The target is 7,8-dihydroneopterin aldolase from Gammaproteobacteria.

Target sequence: MTQDIVFIEALKVDTVIGVYEWEKTIQQTLQFDVEMRTDTRQAAQIDDLSKTVDYAEVADDIVSLAKENQVELIETVAEMVAKKVLADYPVESIKIKLRKLGAVASTKSVGVIIERNKHSYE

Starting minibinder: GGQESESERLFKEILKYFKKIQKSDDEDERKAYAENLIAALEEFVDTSDDEEWKEHTKNLSEIILYNLEQMPGLEEYHRRVAEALKR

Backbone model:
Amino acid sequence: MTQDIVFIEALKVDTVIGVYEWEKTIQQTLQFDVEMRTDTRQAAQIDDLSKTVDYAEVADDIVSLAKENQVELIETVAEMVAKKVLADYPVESIKIKLRKLGAVASTKSVGVIIERNKHSYE
Amino acid sequence: GGQESESERLFKEILKYFKKIQKSDDEDERKAYAENLIAALEEFVDTSDDEEWKEHTKNLSEIILYNLEQMPGLEEYHRRVAEALKR
Repeated sequence: MTQDIVFIEALKVDTVIGVYEWEKTIQQTLQFDVEMRTDTRQAAQIDDLSKTVDYAEVADDIVSLAKENQVELIETVAEMVAKKVLADYPVESIKIKLRKLGAVASTKSVGVIIERNKHSYE
Repeated sequence: GGQESESERLFKEILKYFKKIQKSDDEDERKAYAENLIAALEEFVDTSDDEEWKEHTKNLSEIILYNLEQMPGLEEYHRRVAEALKR
């Protein structure tokens, strides 16, 4: 059982999000923090990118999902990201913290944290 | 027949200028739109007692504040929006 994590910190994406009709006419910023549990030992032993999770590709996938799937709830976006990453990468489990920046006064942010693994989508 | 309240009209004016700010690549244009936005926001805060539109305006204003903070040259307008909300 691996303890290793490949992570993406503070990935910002501007997109359309929200339930109000006026929200659908503006851009808002979503911020993703992602932890992907995977064994990094093999990649490290032979210095081979193909033996680990390519975080640059994951980041591109997150940006694409957020921009191309204009949904109302950040919960939906987080679920789409988890499903995509678990399907396409050698990831045992994923933790996603997704924030909607500027959404509530007197807060740094509001958002959701989800944790999923391969069995979450069977 | 949509009867539009003054609160709704002012909210829509704030929103209109915010959308123009987001679409513009020109600093001078963004500043001009920000002036119009602030004027509409100040009038909204001074005159509206409609709780529904006050809540929408509060939510939109937080988005505006975050966006203005990220825009080079518009830091003064961020402060002025924050001040308008306290009126």

Every structure and outcome below is a computed prediction, untested in the lab.

## Variant 1: positions 22 and 66

It seems from the prediction that the p.Gln22Ser/p.Tyr66His variant binds the target far less strongly than the starting design. In the binder's first helix, Gln22 lies against target Gln27 and hydrogen-bonds to its backbone, while the shorter serine makes no lasting contact. In the third helix, Tyr66 rests on target Thr29 and Leu101. Histidine keeps Leu101 and hydrogen-bonds to Thr29, but offers a smaller ring. Either replacement could be costly, and neither is kept.

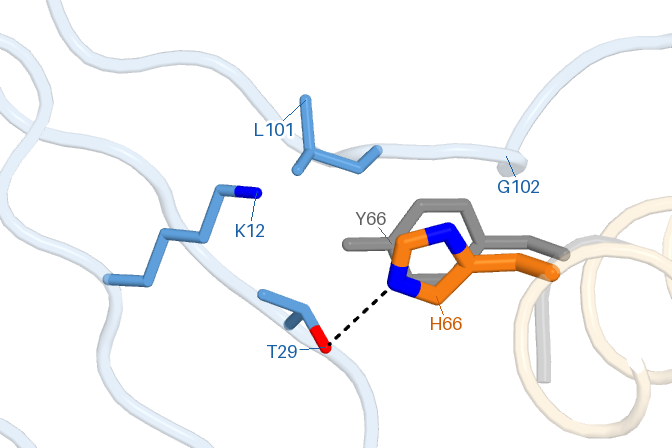
Binder p.Tyr66His near target Thr29 and Leu101, with the old side chain in gray, the new one in orange and target residues in blue. In every panel, a dashed line is a polar contact in that particular model; the text counts only contacts that most of the models share.

## Variant 2: positions 49 and 59

Were the binder to take on p.Asp49Thr/p.Asn59Met, the predicted result would be an improvement in binding. Binder position 49 sits in a loop and has no steady hold on the target either way. In the third helix, Asn59 touches only target Trp22, whereas methionine also reaches target Tyr20. Its flexible, nonpolar chain plausibly suits these aromatic rings, though this variant alone cannot assign the credit. Both replacements enter the working design.

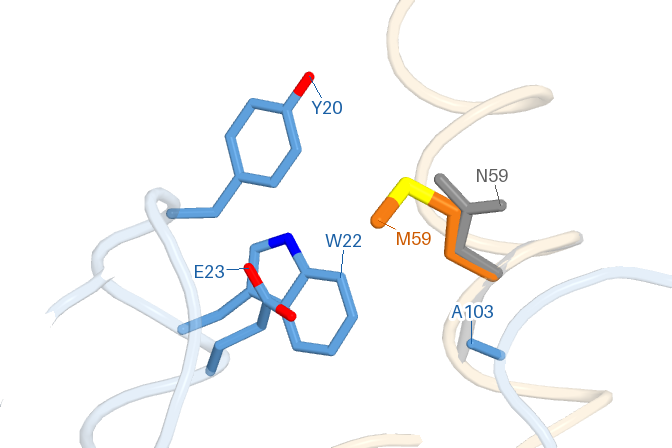
Binder p.Asn59Met beside target Tyr20 and Trp22.

## Variant 3: positions 59 and 67

Due to p.Met59Leu/p.Asn67Tyr, the modelled interaction is undermined. Leucine meets target Tyr20 and Trp22 just as methionine does. Binder Asn67 only grazes target Gln27, and tyrosine finds no stable partner. Elsewhere, the backbone hydrogen bond between binder Ile63 and target Gly102 disappears. The branched leucine or the bulky tyrosine may shift the helix, so the working design stays as it is.

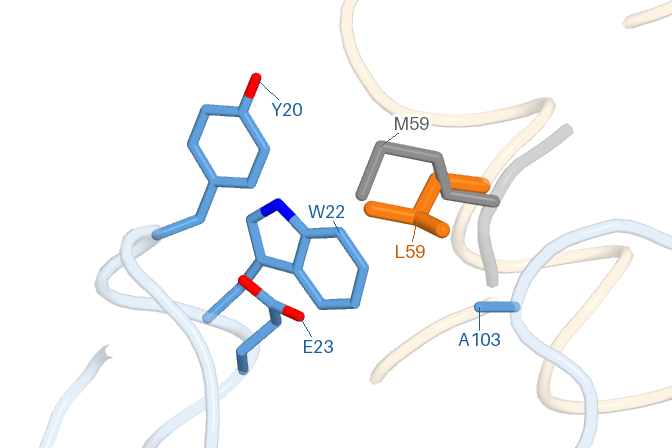
Binder p.Met59Leu beside target Tyr20 and Trp22.

## Variant 4: position 59

Predicted binding to the target after p.Met59Asn: reduced. Restoring asparagine keeps the contact with target Trp22 but gives up Tyr20. Because binder Thr49 is still present, this comparison isolates position 59 and suggests that methionine contributed to the earlier gain. Met59 stays.

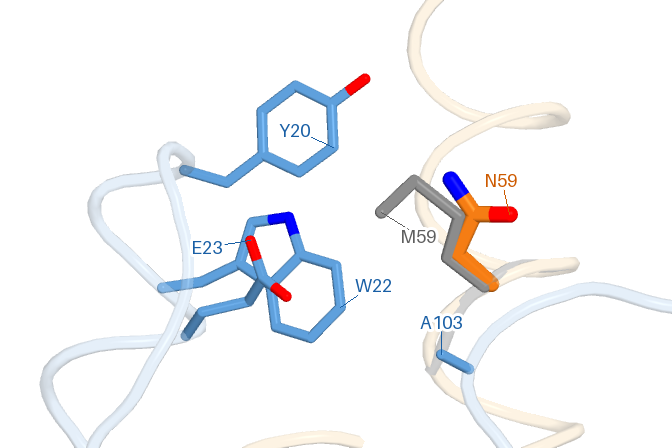
Binder p.Met59Asn beside target Tyr20 and Trp22.

## Variant 5: positions 15 and 66

With p.Leu15Asn/p.Tyr66Val in place, the target is predicted to be engaged far worse than by the working design. Binder Leu15, in the first helix, trades its nonpolar contact with target Trp22 for an asparagine hydrogen bond to target Thr25. Binder Tyr66 now spans target Thr29, Leu101 and Gly102, of which valine retains only Leu101.

The effects spread. Binder Lys19 lets go of target Thr25 and Ile26, and the Ile63 backbone bond is lost. New contacts from binder Lys58 to target Ala105 and binder Glu62 to target Gly102 apparently cannot compensate, and the pair is dropped.

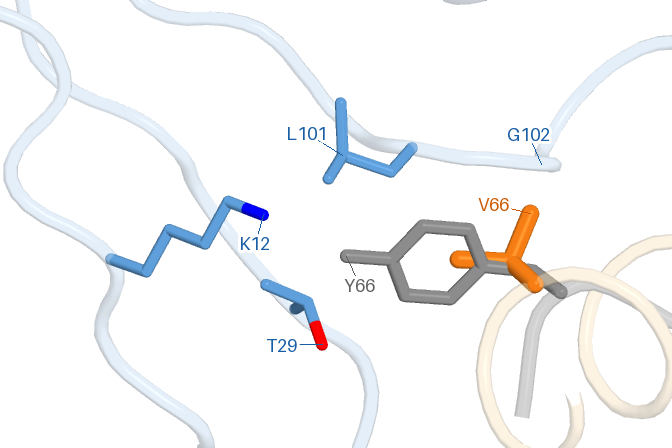
Binder p.Tyr66Val near target Thr29, Leu101 and Gly102.

## Variant 6: positions 62 and 70

The p.Glu62Trp/p.Gln70Tyr variant seems, in the model, to bind far less strongly than the working design. Tryptophan touches target Ala105, as glutamate does, and neither residue at binder position 70 holds the target steadily. Binder Lys58 gains target Ala105, but binder His56 stops packing against target Trp22 and binder Tyr66 loses target Gly102. A large ring may crowd the target loop around Ala105, although the tyrosine could share the blame. Neither is retained.

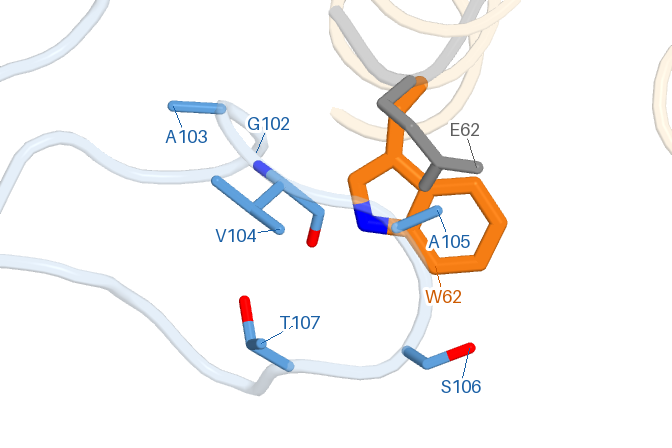
Binder p.Glu62Trp beside the target stretch from Gly102 to Thr107.

## Variant 7: positions 19 and 60

If the binder took on p.Lys19Met/p.Leu60Glu, a large loss of binding would be expected. Binder Lys19 lies across target Thr25 and Ile26, which methionine merely brushes. Glutamate at binder position 60 still meets target Trp22, but puts a charge where leucine offers a nonpolar surface, probably at a cost in lost hydration. Binder Tyr66 also slips off target Gly102. The working design is unchanged.

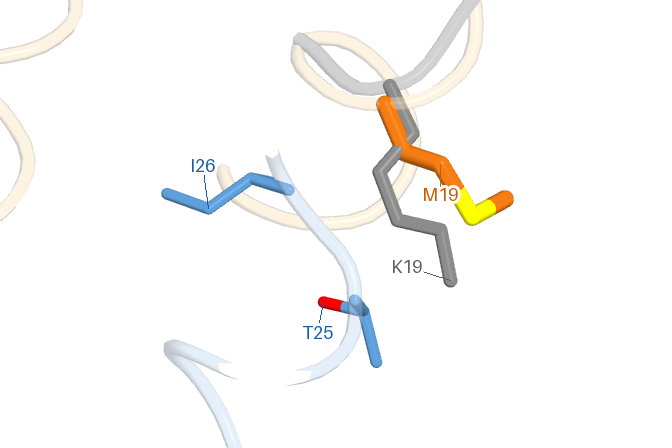
Binder p.Lys19Met near target Thr25 and Ile26.

## Variant 8: position 62

Due to p.Glu62Ser, the predicted interaction is reinforced. Serine preserves the contact with target Ala105 and adds a hydrogen bond to the backbone of target Gly102. Glycine leaves its backbone exposed, and a small hydroxyl-bearing side chain seems well suited to approach it. Ser62 joins Thr49 and Met59 in the working design.

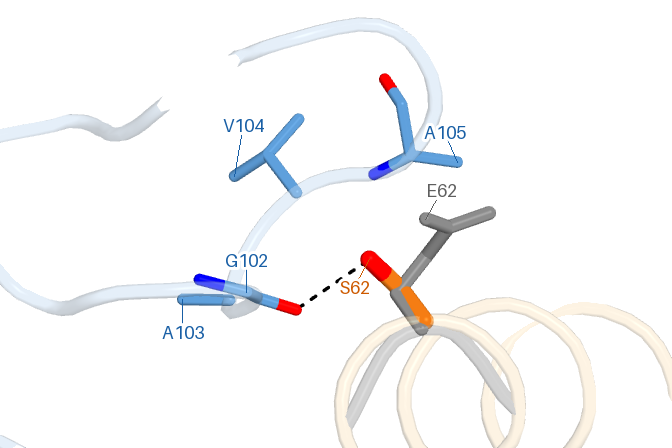
Binder p.Glu62Ser beside target Gly102 and Ala105.

## Variant 9: position 59

Computed binding after p.Met59Gln: essentially unchanged. Glutamine reaches target Tyr20 and Trp22, like methionine, and also hydrogen-bonds to target Glu23. That bond brings no clear gain, perhaps because it only replaces bonds to water. Since the shorter asparagine fares worse, length may matter more here than polarity. Met59 remains.

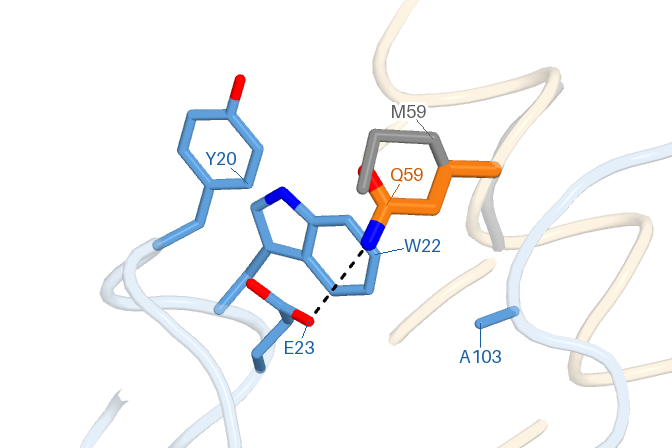
Binder p.Met59Gln near target Tyr20, Trp22 and Glu23.

## Variant 10: positions 15 and 19

With p.Leu15Arg/p.Lys19Asn in place, modelled engagement of the target is far worse than with the working design. Arginine keeps contact with target Trp22 and hydrogen-bonds to target Thr25. Asparagine bonds to the Thr25 backbone, but loses lysine's packing against Thr25 and Ile26. Exposed hydrogen bonds appear to be a poor exchange for close nonpolar contact on this patch, and both replacements are discarded.

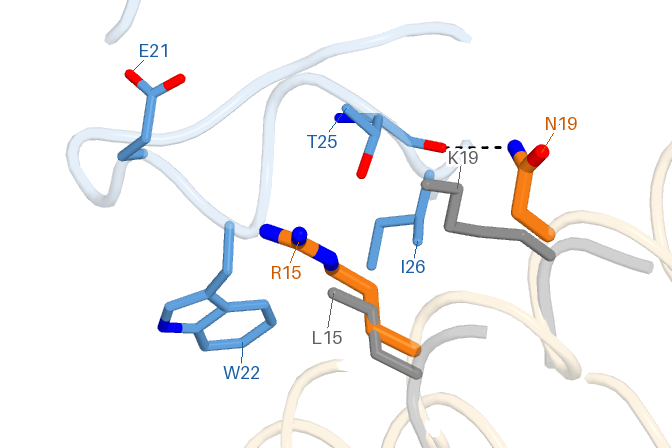
Binder p.Leu15Arg/p.Lys19Asn near target Trp22, Thr25 and Ile26.

## Variant 11: positions 58 and 59

It seems that the p.Lys58Arg/p.Met59Gln variant has about the same predicted binding strength as the working design. Binder Lys58, in the third helix, now rests on target Ala105, a contact arginine does not maintain. Glutamine again meets target Trp22 and bonds to Glu23, this time without Tyr20. Neither the Lys58 contact nor the reach to Tyr20 looks essential, then. The working design stands.

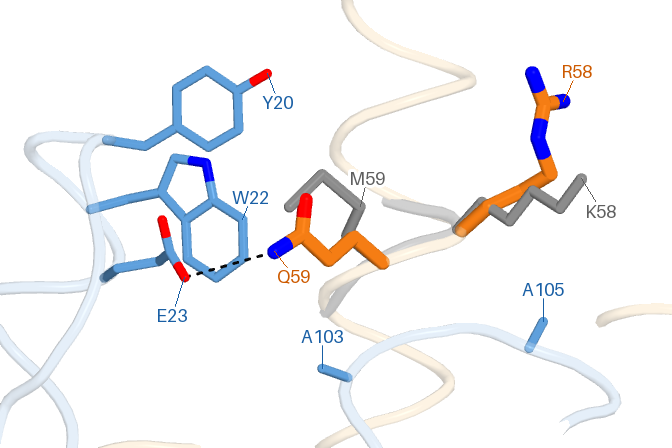
Binder p.Lys58Arg/p.Met59Gln near target Tyr20, Trp22, Glu23 and Ala105.

## Variant 12: positions 15 and 19

Were the binder to adopt p.Leu15Ser/p.Lys19Arg, the computed result would be a loss of binding. Serine leaves target Trp22 and only skims Thr25 and Ile26, while arginine holds target Thr25 but not Ile26. Every polar substitute for binder Leu15 so far belongs to a weaker variant, which suggests a preference for a hydrophobic residue, though each comes with a second replacement. Leu15 and Lys19 stay.

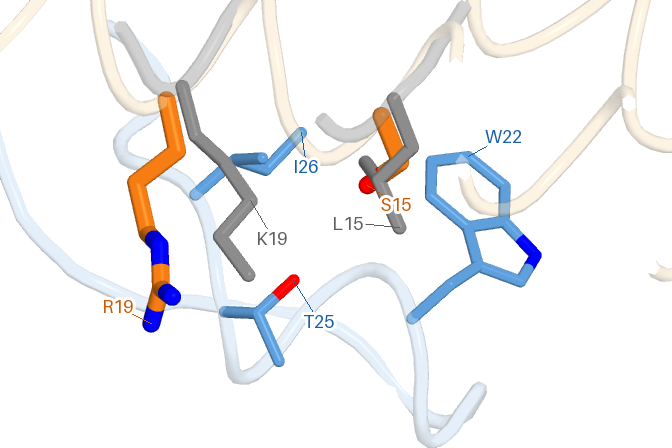
Binder p.Leu15Ser/p.Lys19Arg near target Trp22, Thr25 and Ile26.

## Variant 13: position 60

Owing to p.Leu60Asn, the interaction is predicted to weaken. Asparagine still touches target Trp22, and binder Leu15 even picks up target Ile26, so the contacts alone do not explain the drop. As with glutamate earlier, a polar group is probably a poorer neighbor for the tryptophan ring than leucine is. Leu60 is kept.

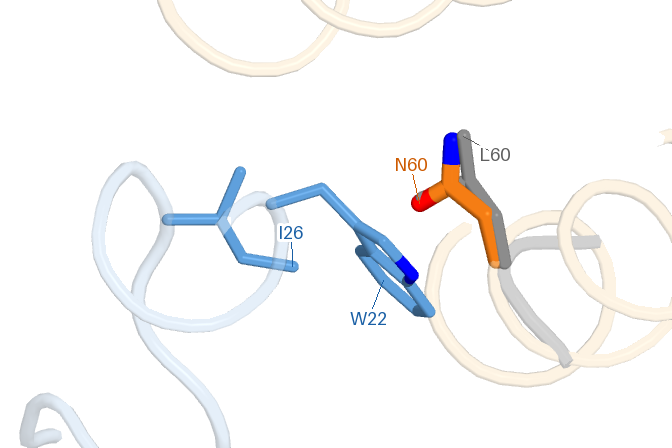
Binder p.Leu60Asn near target Trp22 and Ile26.

## Variant 14: position 70

Expected binding after p.Gln70Glu: about the same. Both side chains, late in the binder's third helix, make only glancing contact with target Lys12. Glutamate could in principle pair with that lysine, but no salt bridge appears in the model. Gln70 remains.

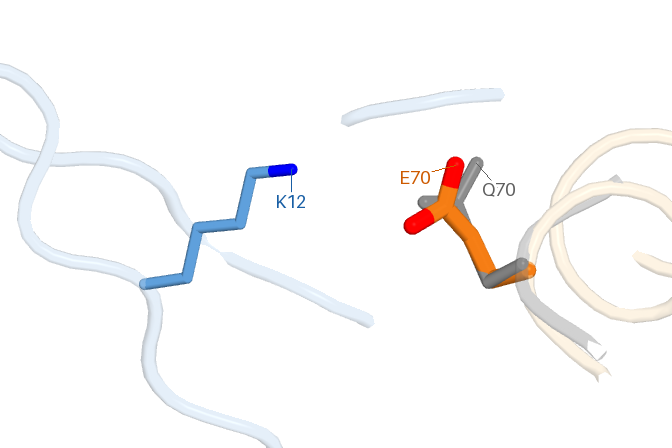
Binder p.Gln70Glu near target Lys12.

## Variant 15: position 62

With p.Ser62Met in place, the binder is predicted to engage the target far worse than the working design does. Methionine keeps target Ala105 but cannot make serine's hydrogen bond to target Gly102. Glutamate, methionine and tryptophan all lack that bond and all appear in poorer designs, pointing to a site that favors something small and polar. Ser62 stays.

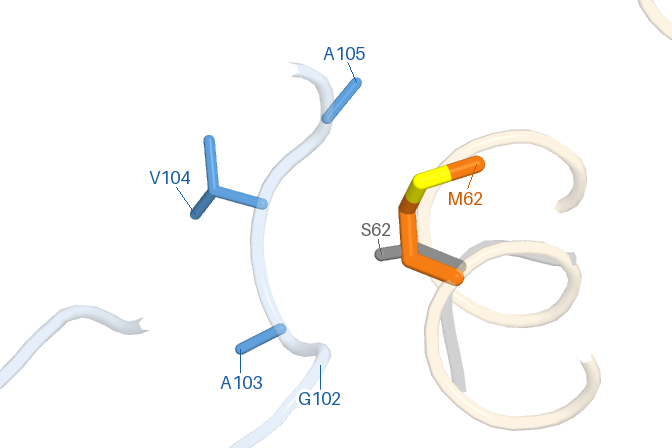
Binder p.Ser62Met beside target Gly102 and Ala105.

## Variant 16: positions 19 and 58

The p.Lys19Ile/p.Lys58Thr variant seems, by prediction, to bind about as strongly as the working design. Isoleucine holds target Thr25 while giving up Ile26, and threonine scarcely reaches target Ala105. Neither binder lysine appears indispensable, which hints that the earlier losses involving position 19 may owe much to the accompanying replacements at 15 or 60. With no gain, the pair is not adopted.

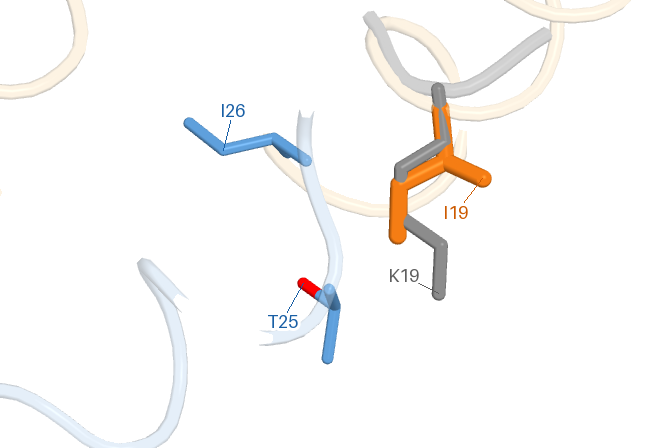
Binder p.Lys19Ile near target Thr25 and Ile26.

## Variant 17: positions 11 and 66

Should the binder take on p.Phe11Val/p.Tyr66Phe, the model predicts a loss of binding. Phenylalanine at 66 preserves tyrosine's contacts with target Thr29, Leu101 and Gly102. In the first helix, however, valine falls short of target Trp22, which Phe11 reaches, and binder Lys19 loses target Thr25 and Ile26. Position 11 is the likelier cause, though the missing tyrosine hydroxyl cannot be ruled out. Neither is carried forward.

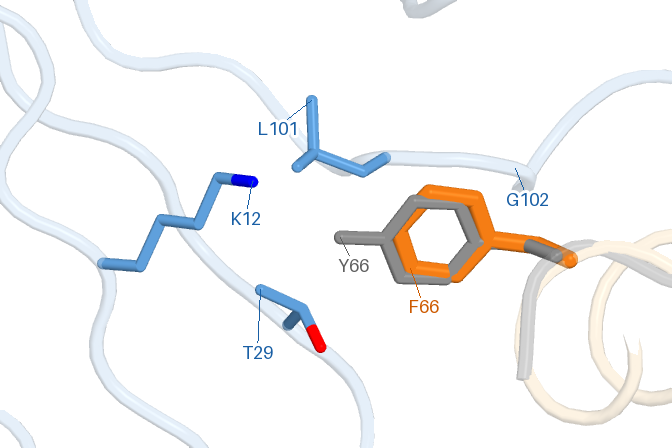
Binder p.Tyr66Phe near target Thr29, Leu101 and Gly102.

## Variant 18: positions 11 and 18

Due to p.Phe11Met/p.Phe18Leu, the computed interaction is severely undermined. Methionine, like valine, fails to hold target Trp22. Leucine keeps Phe18's contact with target Ile26, using a smaller side chain, and binder Lys19 again comes away from target Thr25 and Ile26. The two phenylalanines may help seat the first helix as well as touch the target, and both stay.

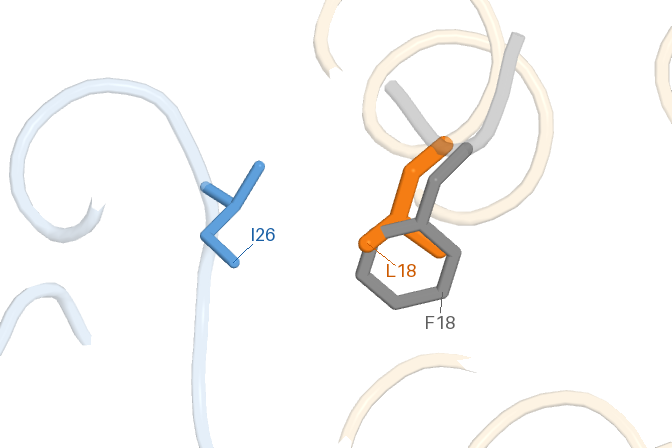
Binder p.Phe18Leu beside target Ile26.

## What this target wants

The best design is variant 8, carrying p.Asp49Thr/p.Asn59Met/p.Glu62Ser. It is predicted to bind far better than the starting design, with a confidently modelled interface.

Final sequence: GGQESESERLFKEILKYFKKIQKSDDEDERKAYAENLIAALEEFVDTSTDEEWKEHTKMLSSIILYNLEQMPGLEEYHRRVAEALKR

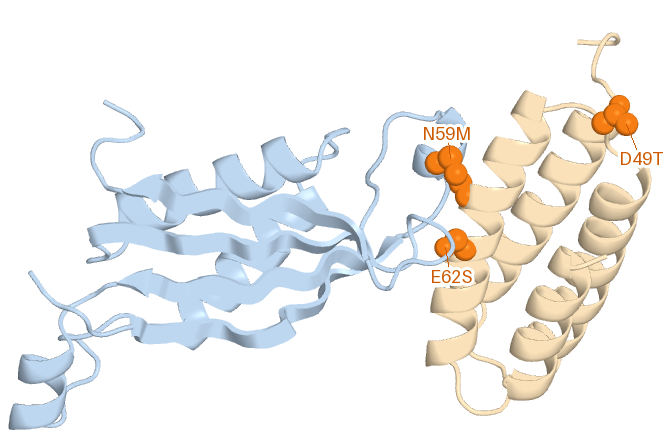
The final complex, with the target in pale blue, the binder in pale orange and side chains that differ from the start as orange spheres.

The predictions favor a largely nonpolar cradle for target Trp22 and Ile26, built from binder Phe11, Leu15, Phe18, Leu60 and Ile63, with His56 hydrogen-bonding to Trp22. Binder position 59 does best with a long, flexible side chain, either methionine or glutamine. At the target's Gly102 to Ala105 loop, the preference is for a small hydrogen-bonding serine at binder position 62, next to the backbone bond from Ile63. The models also favor keeping binder Tyr66 over target Thr29 and Leu101, and binder Gln22 against target Gln27, though the evidence for both comes from paired replacements.

Binder positions 19, 58 and 70 tolerate some change, and Thr49 has no demonstrated role. The predictions argue against polar residues at 60 and probably 15, bulky ones at 62, and shrinking the first helix's aromatic side chains. On this surface, a new hydrogen bond is not expected to make up for lost hydrophobic packing.